# Recognition of RsfS by a designed minibinder

The target is the ribosomal silencing factor RsfS from an unclassified member of the Bacteroidota.

Target sequence: MAERKAADITVLDLRSADGGVADFFVLATGASDRQIRAVARAVEKHVEETLGEAPWRTEGKEHLQWVVLDYVNVVAHVFSRKKREYYDLERLWGDADIEEVPDEAGAAAVELLQSEGRAAQ

Starting binder sequence: PSVEEGAAMVKEAMELMARASKLDKEVAKEEVEEMIEKLNEAIEEYEEEVEETGDEELSDELQLMKVFRRFLKRMLERLQ

Computed backbone of the complex, before any changes:
Amino acid sequence: MAERKAADITVLDLRSADGGVADFFVLATGASDRQIRAVARAVEKHVEETLGEAPWRTEGKEHLQWVVLDYVNVVAHVFSRKKREYYDLERLWGDADIEEVPDEAGAAAVELLQSEGRAAQ
Amino acid sequence: PSVEEGAAMVKEAMELMARASKLDKEVAKEEVEEMIEKLNEAIEEYEEEVEETGDEELSDELQLMKVFRRFLKRMLERLQ
């Protein structure tokens, strides 16, 4: 079993929202502080290696309960399970905005950033 | 300042973000501006409390308030 992957990887498509925050949110869950850190680092590494981009802003790396990697038109969120359940972002935007989930959050972020016009350089 | 109060404020901001595209543009702008002001005041209050106490749970809520304030500011720019 691929136990080292982030759990519950979901893409929320926000493009239908006029005045929206971003085009996509990529949601992932880590089972521990260590896994949350590993997933966040993997996203950063993959985006950097593939597109040469760093996040415009990052939050949450100190306490590892909800890490935000903001690439402006794509925002990656890596939650603890407790935070994922409490804020329930998927319910707020509904299941209709949920798209196919790749195996890794970094790959999802890269794919989405590429679809938005070949990296924002 | 409490964890429950901070969490409720973050949820209020999230709910506004989710429904703002369905509001009249002028109404959405006013509500987003009001929420940003509410967050500004709360962030100042929580920053002082976190600095004095080192409370990690309050610090998590403070971080989230800042994240959603930034998202609302981005949304406000697009509404103008």
């Amino acid at each position: 079993m691929a136990e080292r992957k982030a759990a519950d990887i979901t893409v929320l498509d926000l493009r239908s929202a006029d005045g929206g925050v971003a085009d996509f949110f990529v949601l992932a869950t880590g089972a521990s502080d260590r896994q949350i850190r590993a997933v966040a680092r993997a996203v950063e590494k993959h985006v950097e290696e593939t597109l040469g981009e760093a996040p415009w802003r990052t939050e949450g790396k100190e306490h590892l309960q909800w890490v935000v990697l903001d690439y402006v038109n794509v925002v990656a969120h890596v939650f603890s399970r407790k935070k994922r359940e409490y804020y329930d972002l998927e319910r707020l935007w509904g299941d209709a905005d949920i798209e196919e989930v790749p195996d890794e959050a970094g790959a999802a972020a890269v794919e989405l950033l590429q679809s938005e016009g070949r990296a924002a350089q | 300042p409490s964890v429950e109060e901070g969490a409720a404020m973050v949820k209020e901001a999230m709910e506004l973000m989710a429904r703002a595209s369905k509001l009249d543009k002028e109404v959405a702008k006013e509500e987003v501006e009001e929420m940003i002001e509410k967050l500004n005041e709360a962030i100042e209050e929580y920053e002082e409390e976190v600095e004095e106490t080192g409370d990690e749970e309050l610090s998590d809520e403070l971080q989230l308030m800042k994240v959603f304030r930034r998202f609302l500011k981005r949304m406000l720019e697009r509404l103008q």

All structures and binding effects here are computed estimates, presumably reasonable but not measured.

## 1. Asp60→Asn

Following Asp60→Asn, with the starting design as the reference, predicted affinity is about maintained. In the binder's third helix, Asp60 hydrogen-bonds to target His63. The neutral amide touches that histidine without the bond, while binder Gln63 forms a hydrogen bond to it instead, which may compensate. The edit is not kept.

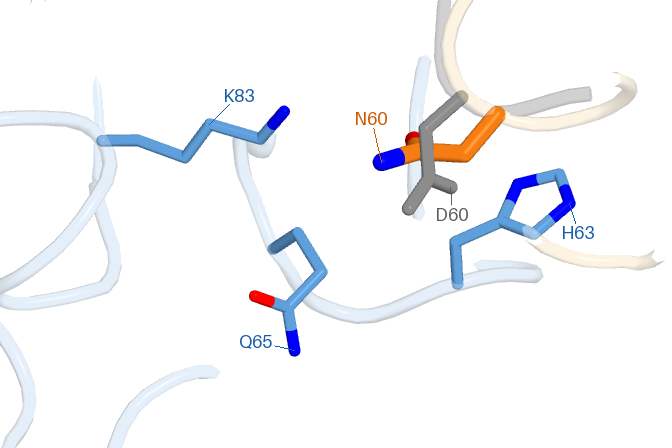
Asp60→Asn, with the old side chain in gray, the new one in orange, and target His63, Gln65 and Lys83 in blue. Only one of the repeated predictions is pictured each time, with dashes for its possible hydrogen bonds; the discussion ignores those that don't recur across predictions.

## 2. Lys11→Arg and Glu61→Pro

If Lys11→Arg and Glu61→Pro are engineered into the binder, the target is expected to find it an essentially unchanged partner. In the first helix, Arg11 trades the lysine's packing against target Tyr86 and Tyr87 for a hydrogen bond to the Tyr86 backbone. In the third, Pro61 gives up a salt bridge to target Lys83 and a hydrogen bond to Tyr87. Binder Asp60 takes over the salt bridge, perhaps cushioning the loss. The reference stands.

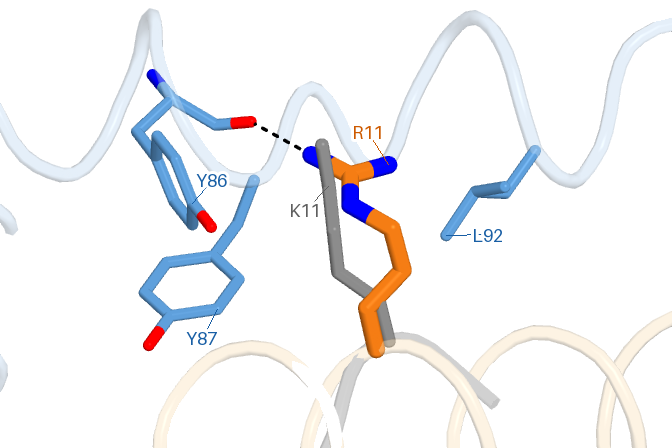
Lys11→Arg beside target Tyr86, Tyr87 and Leu92.

## 3. Arg74→Met

Arg74→Met pushes predicted binding downward. From the third helix, Arg74 pairs with target Asp70, lies against Val21 and hydrogen-bonds to the backbones of Val21 and Val72. Methionine reaches target Trp56 and Asp70 but has neither a charge nor a hydrogen-bond donor, which probably accounts for the decline. The candidate is set aside.

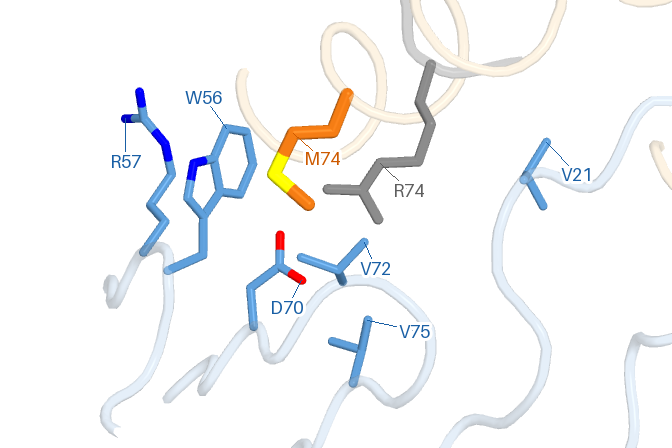
Arg74→Met among target Val21, Trp56, Asp70 and Val72.

## 4. Met17→Gln

Binding is modelled for Met17→Gln, which neither helps nor hurts appreciably. Met17, in the first helix, touches target Val21 and Trp93, whereas the more polar glutamine retains only Val21. The contact between this side chain and the tryptophan thus seems dispensable in the starting design, which remains the reference.

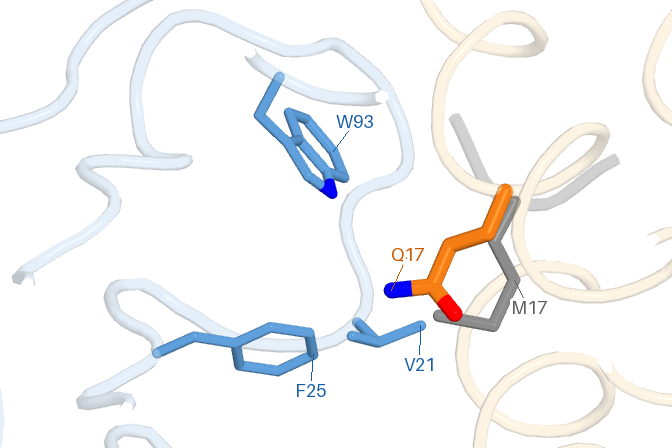
Met17→Gln near target Val21, Phe25 and Trp93.

## 5. Lys11→Arg and Arg78→Lys

The candidate with Lys11→Arg and Arg78→Lys, set against the reference, is predicted to be a roughly equivalent binder. Arg11 again exchanges packing for a hydrogen bond to the backbone of target Tyr86. Near the end of the third helix, Lys78 loses packing against target Gly20 but preserves the hydrogen bond to its backbone and the contact with Gly19. Both edits conserve charge, which may explain the tolerance. Neither is retained.

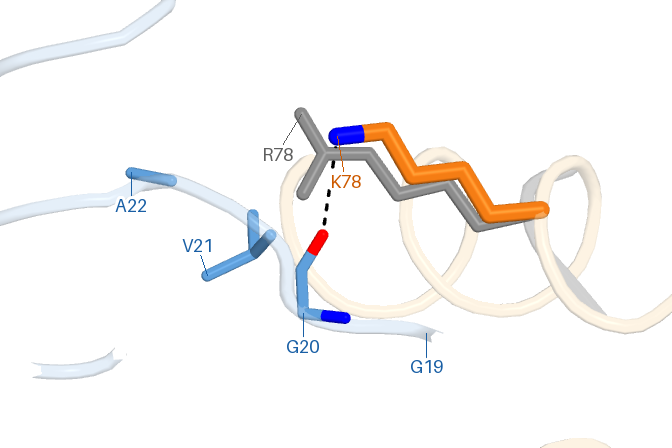
Arg78→Lys alongside target Gly19, Gly20, Val21 and Ala22.

## 6. Arg74→Ile

Following Arg74→Ile, predicted affinity decreases relative to the reference. The modelled arrangement is too uncertain for the new contacts to be described. A short, branched hydrocarbon cannot reproduce the arginine's salt bridge to target Asp70 or its hydrogen bonds to the target backbone, so the cause is plausibly the same as with methionine. Arg74 stays.

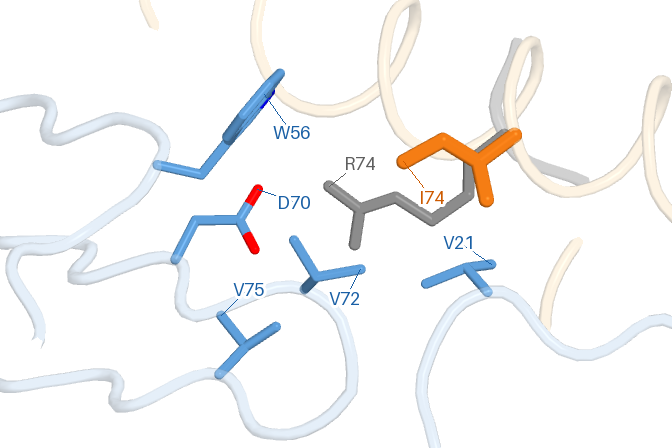
Arg74→Ile with target Val21, Asp70 and Val72.

## 7. Gln63→Met

If Gln63→Met is built into the binder, the target is predicted to find it a far tighter partner. Gln63, in the third helix, rests against target Glu59 and hydrogen-bonds to the backbone of target Trp66. Methionine keeps the former contact and loses the bond, so the contacts alone do not explain the gain. One possibility is that a flexible, nonpolar side chain costs less to bury against these target strands than an amide that must shed water. This candidate becomes the reference.

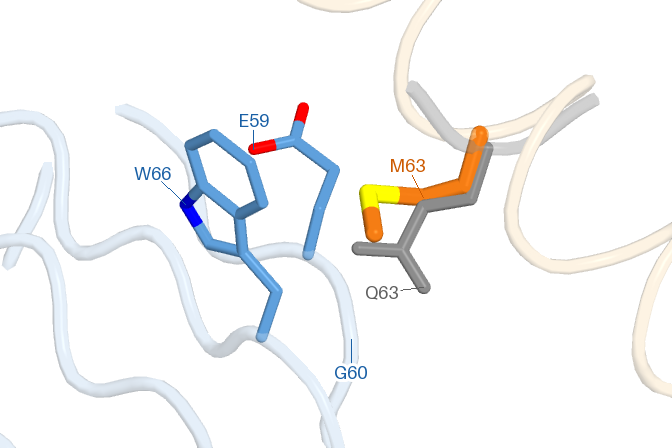
Gln63→Met beside target Glu59, Gly60 and Trp66.

## 8. Leu64→Met and Leu79→Tyr

Together, Leu64→Met and Leu79→Tyr push computed binding downward. Both lie in the third helix. Leu64 touches target Trp66 and Tyr87, while methionine meets only Trp66. At the helix end, Leu79 sits against target Gly19, which tyrosine merely grazes. The decline cannot be assigned to either edit alone, and both are dropped.

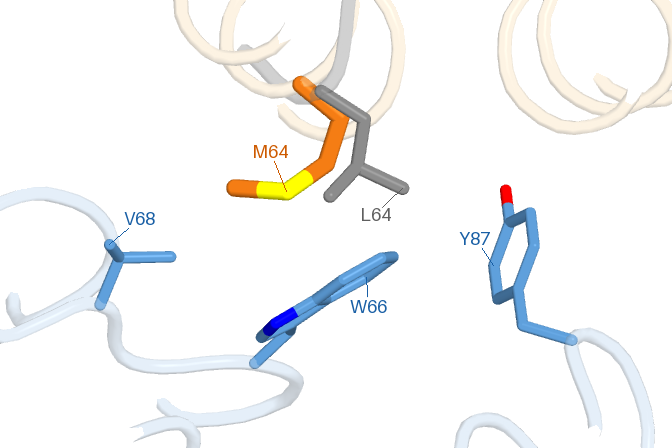
Leu64→Met near target Trp66, Val68 and Tyr87.

## 9. Met17→Leu and Lys25→Arg

Binding is computed for Met17→Leu with Lys25→Arg, and the pair helps. In the reference, Met17 reaches target Val21, Phe25 and Trp93; the shorter leucine touches only Trp93. Position 25, in the binder's second helix, has no lasting contact with the target as either residue. Elsewhere, binder Ser21 gains a hydrogen bond to the backbone of target Ala17, and binder Met75 replaces Arg78 against target Gly19. A better seating against that loop may be responsible, although neither edit can be credited separately. Both enter the reference.

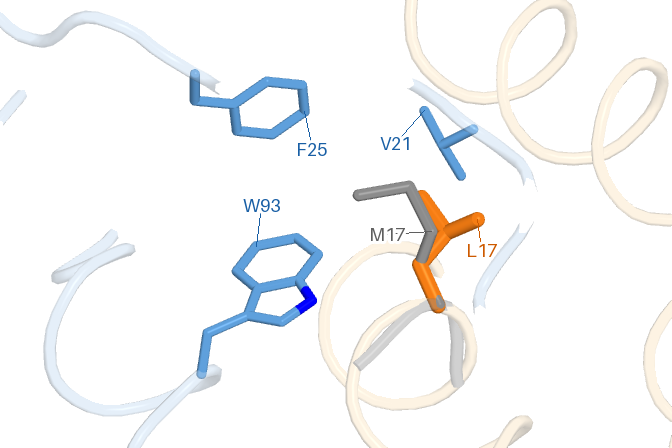
Met17→Leu with target Val21, Phe25 and Trp93.

## 10. Met63→Gln and Arg74→Glu

The candidate with Met63→Gln and Arg74→Glu, compared with the reference, is a far weaker binder in the prediction. The restored glutamine leaves target Glu59 and only brushes target His63. Glu74 holds none of the arginine's contacts with target Val21 and Asp70, and it puts a negative charge where the aspartate had a positive partner. Earlier single edits suggest that both changes contribute. Neither is kept.

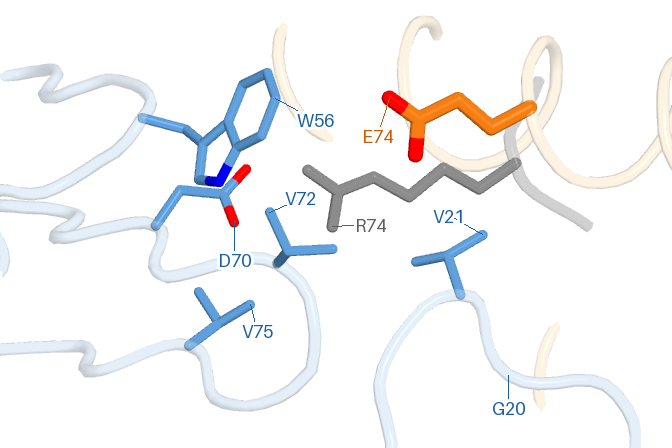
Arg74→Glu among target Val21, Trp56, Asp70 and Val72.

## 11. Lys11→Arg and Arg70→Lys

Following Lys11→Arg and Arg70→Lys, expected affinity falls far below that of the reference. Binder Arg70, in the third helix, lies against target Trp56 and Arg57 and forms salt bridges with Glu59 and Asp70. Lysine loses the bridges and the tryptophan contact, yet stays near the like charge of target Arg57. Binder Arg11 keeps a hydrogen bond to the target Tyr86 backbone but loses the tyrosine packing. Since Lys11→Arg is tolerated in earlier pairs, position 70 is the likelier cause, presumably because a broad guanidinium group can span acids that lysine cannot. The reference is unchanged.

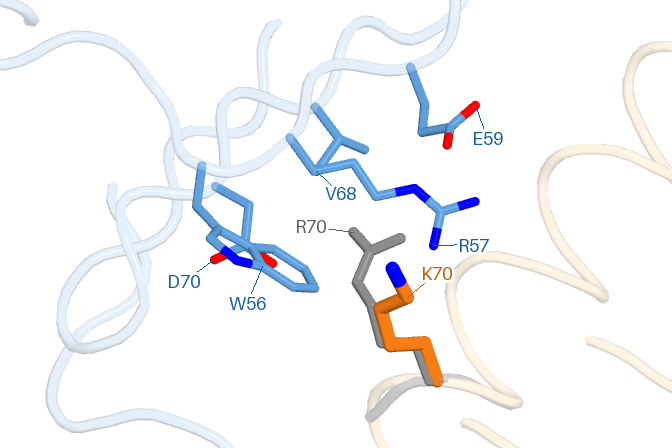
Arg70→Lys with target Trp56, Arg57, Glu59 and Asp70.

## 12. Phe71→Tyr

If Phe71→Tyr is introduced, the target is expected to find the binder a far looser partner. Phe71 projects from the third helix into a largely nonpolar site formed by target Val21, Phe25, Val75 and His77. Tyrosine loses touch with Val75 and His77, and binder Arg74 no longer rests against target Val21. The site probably has little tolerance for the hydroxyl's added length or polarity. Phenylalanine is retained.

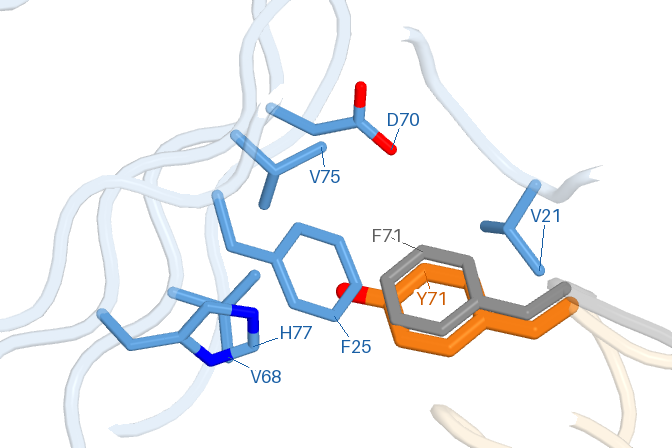
Phe71→Tyr among target Val21, Phe25, Val75 and His77.

## 13. Leu64→Pro

Leu64→Pro moves predicted binding upward. Proline keeps the contact with target Trp66 and relinquishes Tyr87, just as methionine does in candidate 8, so its own contacts do not explain the result. Elsewhere, binder Ala7 gains target Tyr87, binder Lys11 nears the like-charged target Arg91, and binder Asp60 meets target Gln65 while losing its hydrogen bond to His63. Proline usually strains a helix, and here it may subtly alter how the third helix sits. The edit joins the reference.

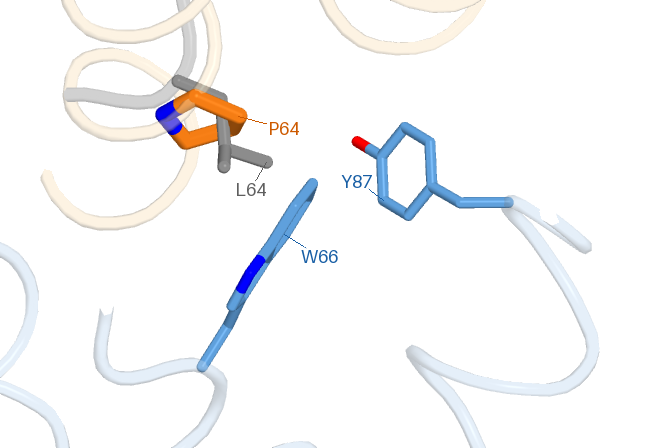
Leu64→Pro beside target Trp66 and Tyr87.

## 14. Ala7→Leu

Binding is modelled for Ala7→Leu, which hurts it greatly. Ala7, early in the first helix, fits against target Tyr86 and Tyr87. Leucine touches only Tyr86, and binder Lys11 loses both its hydrogen bond to that residue's backbone and its contact with Tyr87. The larger side chain may wedge the helix away from the tyrosines, a cost that new contacts along the third helix apparently do not repay. The edit is discarded.

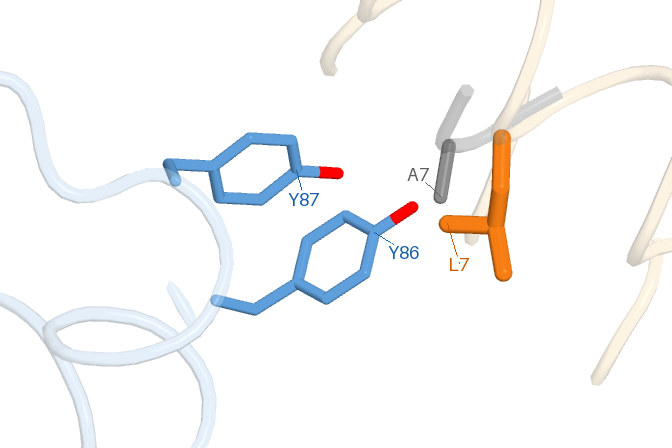
Ala7→Leu next to target Tyr86 and Tyr87.

## 15. Phe71→Trp

The Phe71→Trp candidate, set against the reference, is predicted to be a much weaker binder. The indole keeps the contacts with target Val21, Phe25 and Val75 and even adds His77. The losses appear in the first helix, where binder Ala7, Met14 and Glu15 part from target Tyr87, Trp66 and Arg91, respectively. Despite new polar contacts elsewhere, the bulkier ring may shift the whole binder. Like the tyrosine result, this suggests a site sized for phenylalanine, which stays.

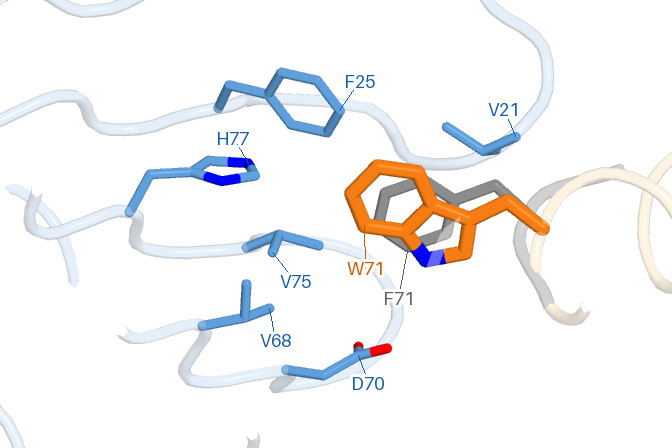
Phe71→Trp with target Val21, Phe25, Val75 and His77.

## 16. Ser59→Asp

Following Ser59→Asp, computed affinity stays about level with the reference. At this third-helix position, both side chains hydrogen-bond to target His63. Aspartate also brings its charge close to target Glu62, but the preserved bond, or screening by water, may limit the penalty. The edit is not adopted.

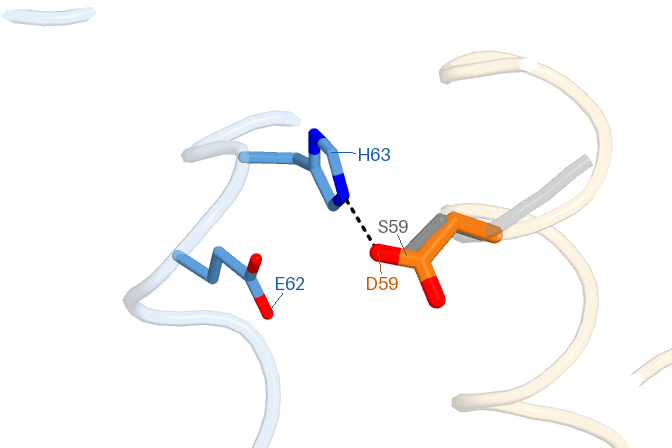
Ser59→Asp near target Glu62 and His63.

## What the predictions favor

The best design is candidate 13, which carries Met17→Leu, Lys25→Arg, Gln63→Met and Leu64→Pro. It is predicted to bind far better than the starting design, and its interface is modelled with confidence.

Final binder sequence: PSVEEGAAMVKEAMELLARASKLDREVAKEEVEEMIEKLNEAIEEYEEEVEETGDEELSDELMPMKVFRRFLKRMLERLQ

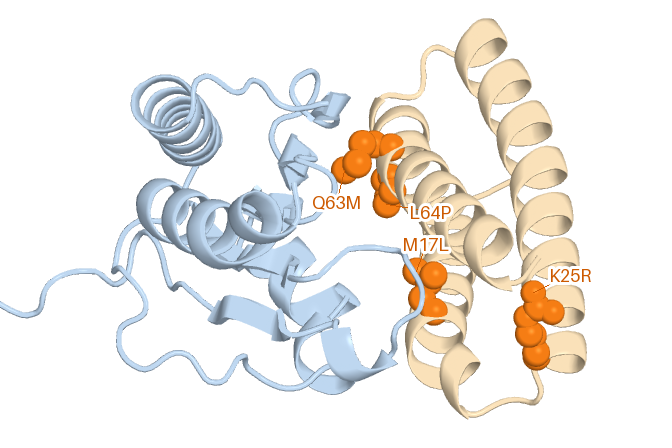
The whole final complex, with the target in pale blue, the binder in pale orange and the side chains that differ from the start as orange spheres.

The predictions favor an interface built on the binder's third helix, with arginine at positions 70 and 74 and phenylalanine at 71. Arg70 spans target Glu59 and Asp70, Arg74 links target Asp70 to the backbone of Val21, and Phe71 fills the adjacent nonpolar site. Methionine is strongly preferred to glutamine at binder position 63, where it lies against target Glu59, Gly60 and Trp66 in the final model. Proline is preferred to leucine at position 64, although the reason is uncertain and may not transfer to other helices.

In the first helix, the predictions favor a small residue at position 7, facing target Tyr86 and Tyr87, while binder Met14 and Ala18 supply nonpolar contacts around target Leu92. Binder Leu17 and Arg25 are supported only as a pair. Positions 11, 59, 60, 61 and 78 appear more forgiving of the edits tried.

The changes to avoid in the binder, according to the predictions, are added bulk at position 7, a larger or more polar ring at 71, a nonpolar or acidic residue at 74, and probably even the charge-conserving lysine at 70.